# Designing an antibody Fv against a putative bacterial transcriptional regulator

This site asks a binder to handle mixed chemistry. Acidic and basic side chains lie close together on helices and loops, alongside amides and a few hydrophobic groups, so a residue that complements one neighbor may be a poor match for the next. The target is a putative bacterial transcriptional regulator, possibly a single domain of it, and the binder is an antibody Fv.

Target sequence: MIKCHLSRLMGERKLKIIDVARGSGVPRHMVAKLYYETAKRIDLETIDRLCRFFNCQVGDLFEYIPEKHTDKQDETNQR

Starting design: VH: EVKLEESGGGLVQPGGSMKLSCVASGIAFEFKGMSWVRQSPEKGLEWVAEIKSKPQDYATHYAASVKGRFTISRDDSKSSVYLQMNNLRPEDTGIYYCTTGGGGDNVLGYWGQGTSLTVSS VL: DIVLTQSPASLAVSLGQRATISCRASESVKKDNINRMNWFQQRPGQPPKLLIYAASRLFSGVPARFSGSGSGTDFSLNIHPMEEDDTAMYFCQQSYKLPLTFGGGTKLEIK

In silico complex, binder last:
Amino acid sequence: MIKCHLSRLMGERKLKIIDVARGSGVPRHMVAKLYYETAKRIDLETIDRLCRFFNCQVGDLFEYIPEKHTDKQDETNQR
Amino acid sequence: EVKLEESGGGLVQPGGSMKLSCVASGIAFEFKGMSWVRQSPEKGLEWVAEIKSKPQDYATHYAASVKGRFTISRDDSKSSVYLQMNNLRPEDTGIYYCTTGGGGDNVLGYWGQGTSLTVSS
Amino acid sequence: DIVLTQSPASLAVSLGQRATISCRASESVKKDNINRMNWFQQRPGQPPKLLIYAASRLFSGVPARFSGSGSGTDFSLNIHPMEEDDTAMYFCQQSYKLPLTFGGGTKLEIK
Repeated sequence: MIKCHLSRLMGERKLKIIDVARGSGVPRHMVAKLYYETAKRIDLETIDRLCRFFNCQVGDLFEYIPEKHTDKQDETNQR
Repeated sequence: EVKLEESGGGLVQPGGSMKLSCVASGIAFEFKGMSWVRQSPEKGLEWVAEIKSKPQDYATHYAASVKGRFTISRDDSKSSVYLQMNNLRPEDTGIYYCTTGGGGDNVLGYWGQGTSLTVSS
Repeated sequence: DIVLTQSPASLAVSLGQRATISCRASESVKKDNINRMNWFQQRPGQPPKLLIYAASRLFSGVPARFSGSGSGTDFSLNIHPMEEDDTAMYFCQQSYKLPLTFGGGTKLEIK
């Protein structure tokens, strides 16, 4: 799954959704979706604006968290 | 592009006062914390002071060596941060850099060119 | 205050080879699963320039030949391949808590 860290970045700086929208130029509705983690899609321009506003990399905004799978689930014979 | 330009350094006698200024451009200044860092041959790089943005109530913090003598302030309408330095000592001699965040909280991602302060009799 | 100890104090590396600089913190700088250790380059007569933050993340505009690693208290900066323009002072800096502190620096030059 993809974890969005916008709420943490905002919390560290005590920024409100409207502060980020104003400072980054990202529409308030989109900032809210990222804050509440309900967004399913994001365009590259939004990512660019947020990275510029926070002076960070994409990996600071989003983190890929693999599902927990064990290598021992492989019961197939080798060949 | 982010630019930070310091000014106001120079030569001053011990016990004297000096005010440094830094003008920022290319950032949403009203939402950014600002800091001063100094550098000397004897002590290397030293964080001096910070001032938070308006959402954090402009909170200020100081290094122990300057607390009570230095005052950091900002004017968001001018995209400027200031460092008022009183009761200056020879150990305050150095290059003073204006910095702002980048990469994360308390990460000093952008720096000005620095302004030189010499405290000598 | 968190003391950052860099080693070596000086390092000479042949062009094209690997340079490795270490930084040890007097206490862990890891918070919220983020290692809050950063690396700076300072060329003579210039301000410090951020290279690496969060131990291993490249800052904007920094070449991929710079890399960082480590966790908790022990951190390294790697430069590979070494180029002439990499002759500079290198500093680690912790962003874990105030006061922010810097390592003493490592002078890196071409051998």

All structures, and all verdicts on whether a change helps, harms or leaves binding alone, come from computation rather than measurement. Residues are numbered sequentially along each chain, not by an antibody convention. Each trial modifies the baseline, the best design up to that point, and is compared with it.

## Trial 1: heavy F31W

Heavy F31W, in CDR-H1, ranks lower than the starting design, which remains the baseline. The phenylalanine rests against target L15, D19, G23 and F53, a patch with enough nonpolar surface to suit an aromatic ring. With tryptophan, the complex cannot be modelled reliably. The larger indole may not fit, though there is no dependable structure to confirm this.

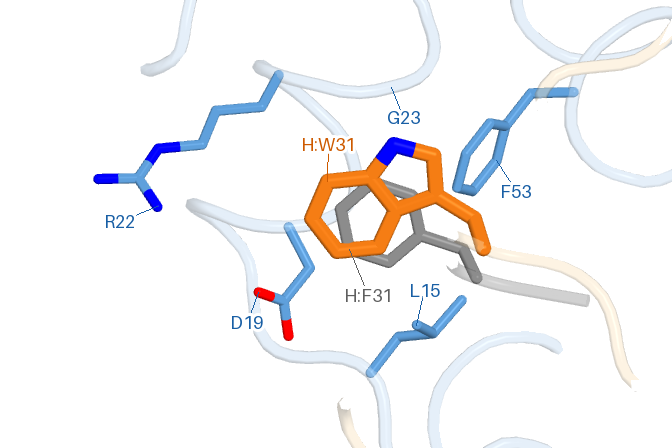
Heavy F31W beside target L15, D19, R22, G23 and F53, with the old side chain in gray, the new one in orange and target residues in blue. Throughout, dashed lines are the polar contacts of just the one model drawn; the text goes by what most predictions agree on, which may be fewer bonds.

## Trial 2: heavy G101E

The calculation favors heavy G101E, in CDR-H3, and it enters the baseline. Glycine offers only a backbone hydrogen bond to target N55. Glutamate keeps that bond and adds a salt bridge to target R13, while heavy D105 comes into contact with target E12. The new charge pair is the likely source of the gain.

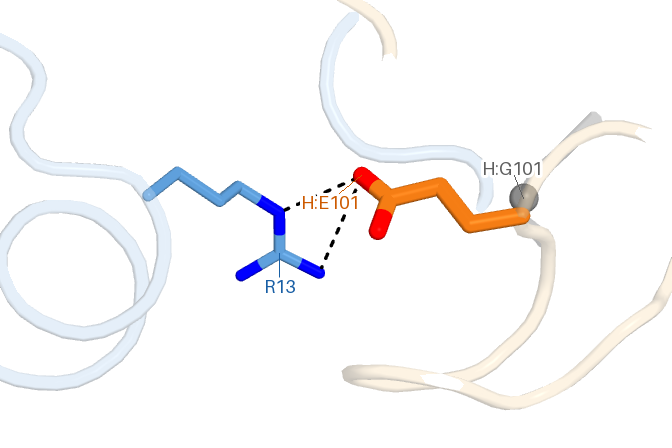
Heavy G101E with target R13.

## Trial 3: heavy E101G and D105S

Heavy E101G and D105S, both in CDR-H3, together rank lower, and neither is kept. Returning to glycine removes the salt bridge to target R13 but leaves the backbone bond to target N55. Serine still touches target E12, without the aspartate's like charge. Any relief from repulsion appears too small to pay for the lost bridge, although this trial cannot separate the two effects.

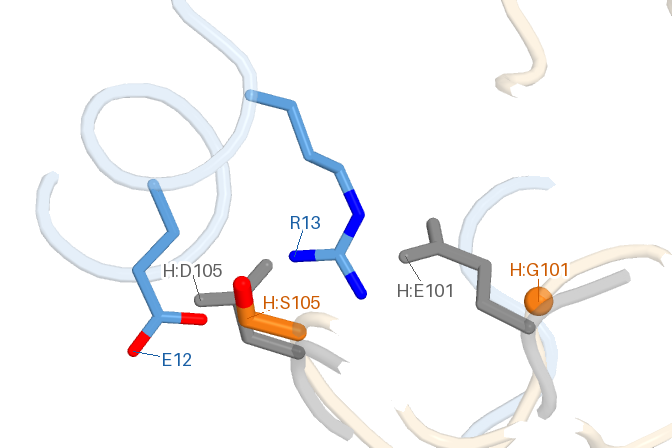
Heavy E101G and D105S with target E12 and R13.

## Trial 4: light Y53L

Light Y53L, a framework change, is strongly disfavored and is dropped. The tyrosine lies against target Q57 and D60, hydrogen bonding to the backbone of the first and also to the second. Leucine is shorter and has no polar side-chain group, so it cannot supply those bonds. Their loss may explain why no trustworthy binding arrangement emerges.

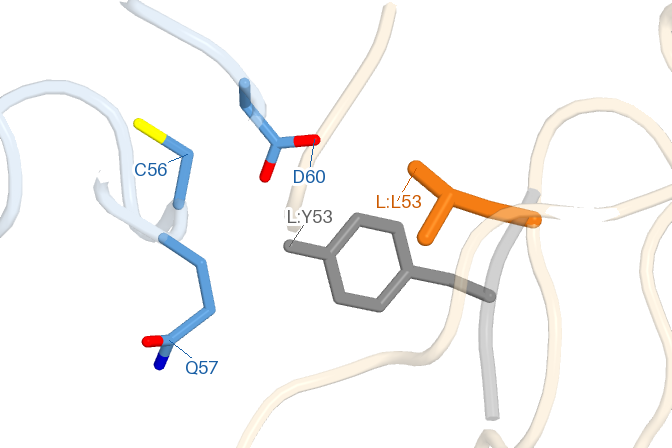
Light Y53L near target C56, Q57 and D60.

## Trial 5: light Y53W

Light Y53W ranks far below the baseline, so tyrosine stays. Again the model cannot place the binder with confidence. Tryptophan is aromatic and can donate a hydrogen bond, but it is bulkier and holds its donor in a different place. Taken with leucine, this suggests that target Q57 and D60 call for tyrosine's particular shape and terminal hydroxyl.

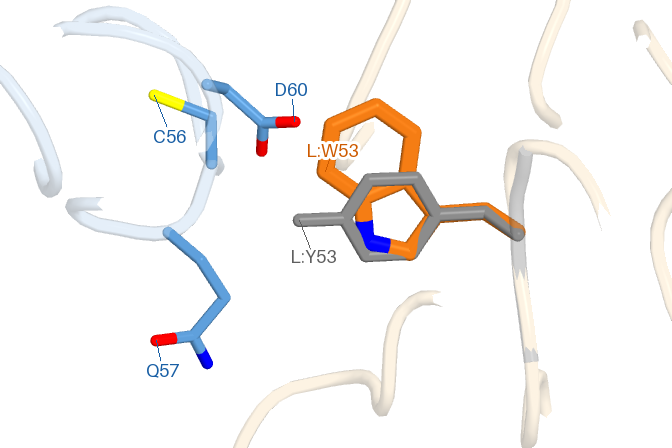
Light Y53W, laid onto the earlier design's pose, near target C56, Q57 and D60.

## Trial 6: light R57Y

With light R57Y in CDR-L2, the design ranks much lower and is set aside. Arginine contacts target G59 and forms a salt bridge with target D60, whereas the tyrosine variant yields no reliable complex. A neutral ring has neither the charge nor the flexible reach of arginine, which plausibly matters opposite a carboxylate.

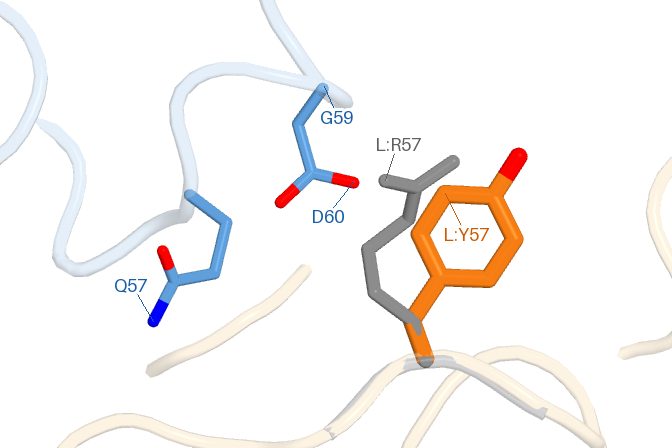
Light R57Y, laid onto the earlier design's pose, near target Q57, G59 and D60.

## Trial 7: light I34T and F59L

The calculation disfavors light I34T in CDR-L1 combined with light F59L in CDR-L2, and the baseline stands. Isoleucine leans on target R8, while the smaller, more polar threonine makes no consistent contact. Leucine, like the phenylalanine it replaces, only grazes target N55 and Q57.

Elsewhere, heavy E101 loses its backbone bond to target N55, and heavy D105 is no longer close to the like charge of target E12. Heavy Y110 gains a hydrogen bond to target N55, heavy A28 meets target G23, and light R57 settles against target D60. With such mixed shifts, the loss cannot be assigned to either change.

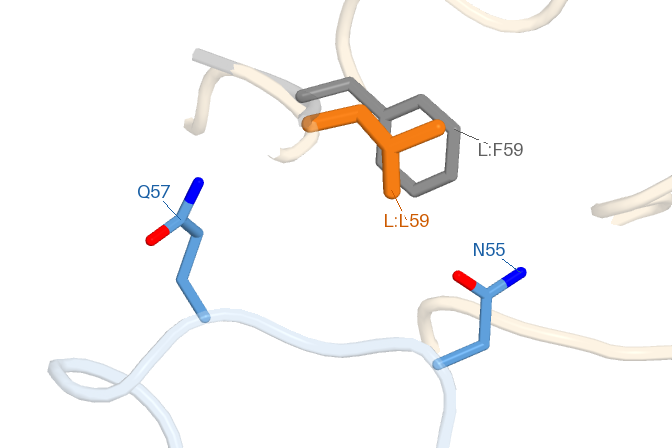
Light F59L with target N55 and Q57.

## Trial 8: heavy K32L

Heavy K32L, in CDR-H1, ranks lower and is not adopted. Lysine hydrogen bonds to the backbone of target F53, whereas leucine merely brushes target R13, F53 and N55. A backbone carbonyl is well served by a charged donor on a long side chain, and leucine's hydrocarbon seems to offer little in exchange.

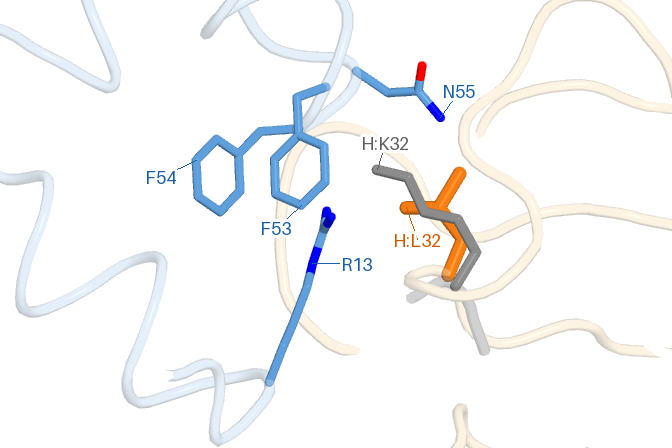
Heavy K32L among target R13, F53, F54 and N55.

## Trial 9: heavy P55A and Y110F

Heavy P55A in CDR-H2 and heavy Y110F in CDR-H3 together rank far higher, and both join the baseline. Proline sits against target L15, while alanine makes only glancing contact with target R13, K14 and L15. Phenylalanine keeps the tyrosine's packing against target N55. Heavy E101 loses its backbone bond to target N55.

These contacts do not explain so large a gain. Replacing proline may relax the loop, or removing a hydroxyl may lower the cost of burying the ring, but neither change is tested alone.

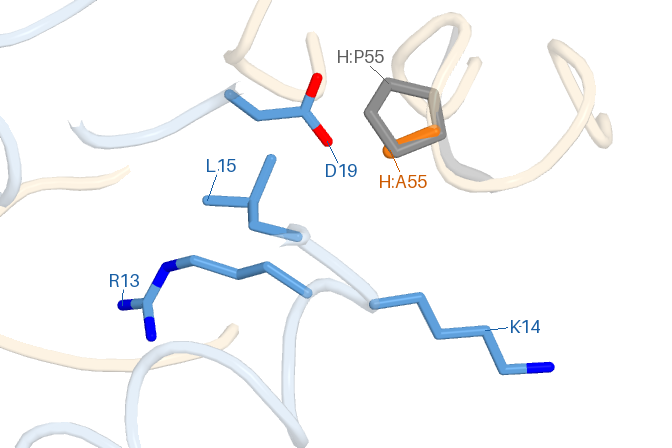
Heavy P55A near target R13, K14, L15 and D19.

## Trial 10: heavy K32Q

Heavy K32Q is disfavored, leaving lysine in place. Glutamine hydrogen bonds to target N55 instead of the backbone of target F53. Both glutamine and leucine give up that backbone bond and the positive charge, so polarity alone appears insufficient here.

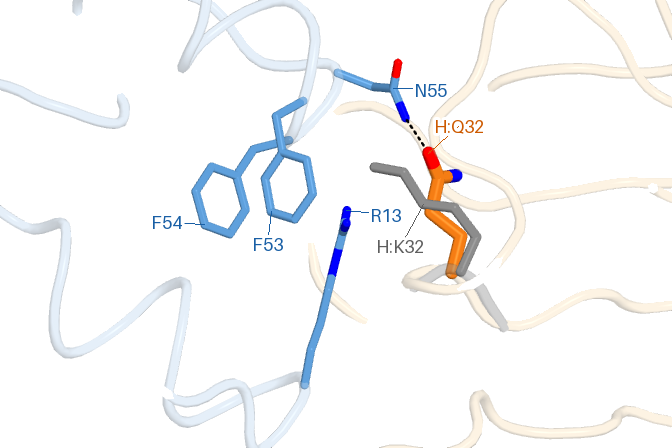
Heavy K32Q among target R13, F53, F54 and N55.

## Trial 11: light F59W

Light F59W ranks higher and becomes part of the baseline. Where phenylalanine only skims target N55 and Q57, the broader indole lies against target Q57. Other contacts develop too: heavy K32 gains hydrogen bonds to target N55 and the backbone of target F54, and light Y53 gains one to target Q57. The larger ring probably fills spare room and helps seat the neighboring polar groups.

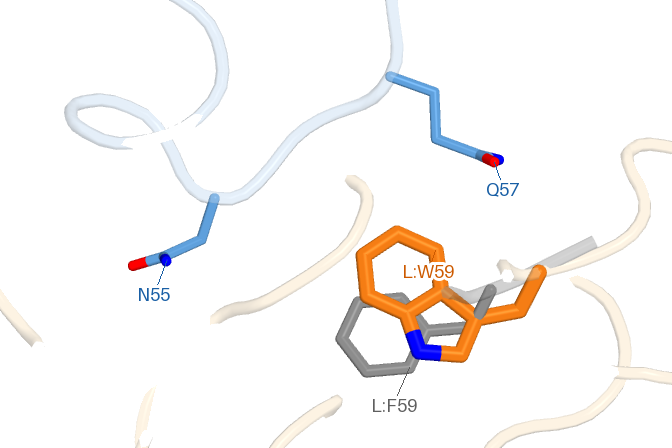
Light F59W with target N55 and Q57.

## Trial 12: heavy E101G

On its own, heavy E101G ranks far lower, so glutamate is retained. The salt bridge to target R13 disappears, and glycine is left with marginal contact to target N55. Light Y53 also loses a hydrogen bond to target Q57. Heavy D105 and light D32 no longer sit close to the like charge of target E12, but this does not rescue the design. The result supports the salt bridge as a main anchor.

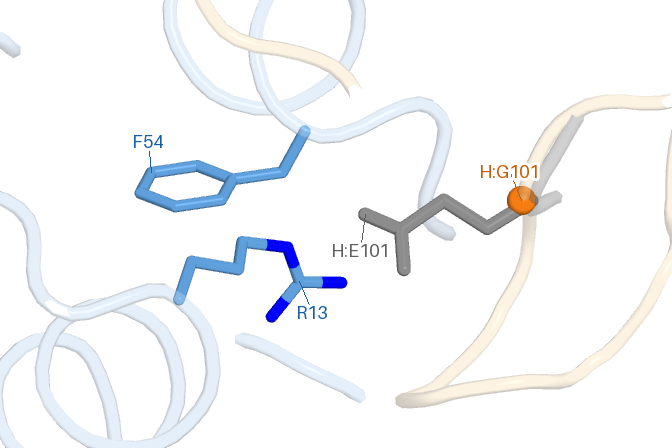
Heavy E101G near target R13 and F54.

## Trial 13: light Y53V and R57Y

Pairing light Y53V with light R57Y is heavily disfavored, and both are discarded. In the baseline, light Y53 hydrogen bonds to target Q57 and D60, and light R57 forms a salt bridge with target D60. The variant removes both partners of that carboxylate and cannot be positioned reliably. Light R57Y is already costly alone, so valine's share is unknown.

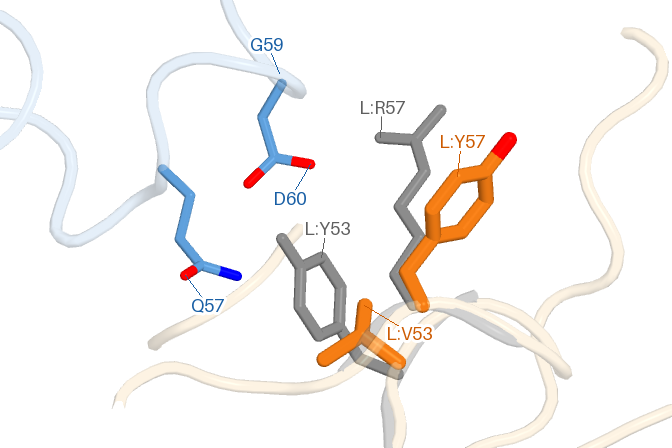
Light Y53V and R57Y, laid onto the earlier design's pose, near target Q57, G59 and D60.

## Trial 14: light I34L

Light I34L leaves the ranking about level and is not carried forward. Both isomers make only faint contact with target R8, although light D32 now rests against that arginine. This peripheral position seems indifferent to the branching of its hydrophobic side chain.

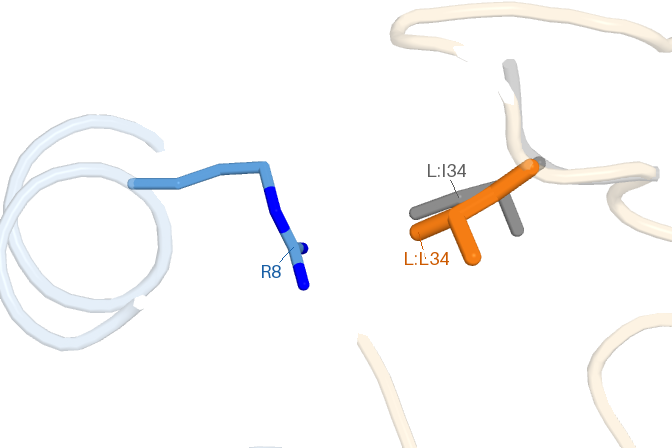
Light I34L with target R8.

## Trial 15: heavy D105S

Heavy D105S alone ranks about the same, and the baseline keeps aspartate. Serine preserves the contact with target E12 and removes the like-charge pairing. That repulsion may be weak, perhaps screened by water or nearby basic residues. The result also points to heavy E101G as the likely cause of the loss in trial 3.

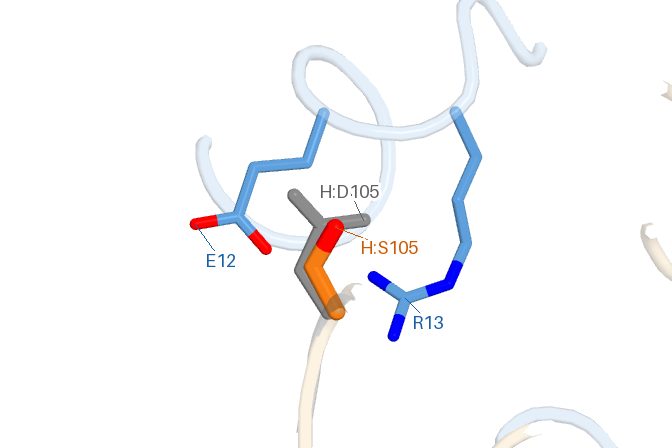
Heavy D105S near target E12 and R13.

## The final design

The best design carries heavy P55A, G101E and Y110F with light F59W. It ranks far higher than the start, and its interface is predicted with confidence.

Final sequence: VH: EVKLEESGGGLVQPGGSMKLSCVASGIAFEFKGMSWVRQSPEKGLEWVAEIKSKAQDYATHYAASVKGRFTISRDDSKSSVYLQMNNLRPEDTGIYYCTTEGGGDNVLGFWGQGTSLTVSS VL: DIVLTQSPASLAVSLGQRATISCRASESVKKDNINRMNWFQQRPGQPPKLLIYAASRLWSGVPARFSGSGSGTDFSLNIHPMEEDDTAMYFCQQSYKLPLTFGGGTKLEIK

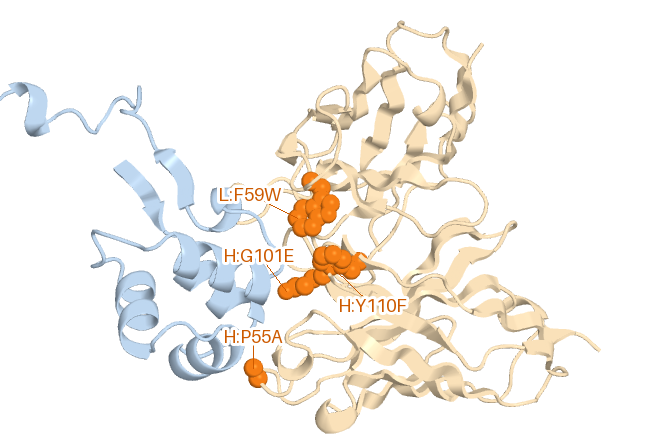
The whole final complex, with the target in pale blue, the binder in pale orange and side chains that differ from the start as orange spheres.

## What this target wants from a binder

The predictions favor complementary charges at particular points: glutamate at heavy 101 for target R13, and arginine at light 57 for target D60. The final model also pairs heavy E30 with target R22 and light R36 with target E12, though no trial tests those positions.

Around target F53 to D60, they favor well-placed hydrogen-bonding groups. Lysine at heavy 32 reaches the backbone of target F53 and F54, and tyrosine at light 53 engages target Q57 and D60. The backbones of heavy G103 and light L58 add bonds to target N55 and Q57, respectively.

The preferred ring size depends on the spot: phenylalanine at heavy 31 for the patch around target L15 and F53, but tryptophan at light 59 against target Q57. Heavy A55 and F110 are favored as a pair, for reasons the contacts leave open. Leucine at light 34 and serine at heavy 105 make little predicted difference.

The calculation argues against enlarging heavy F31, replacing light Y53, and removing the charged side chains of heavy K32, heavy E101 or light R57.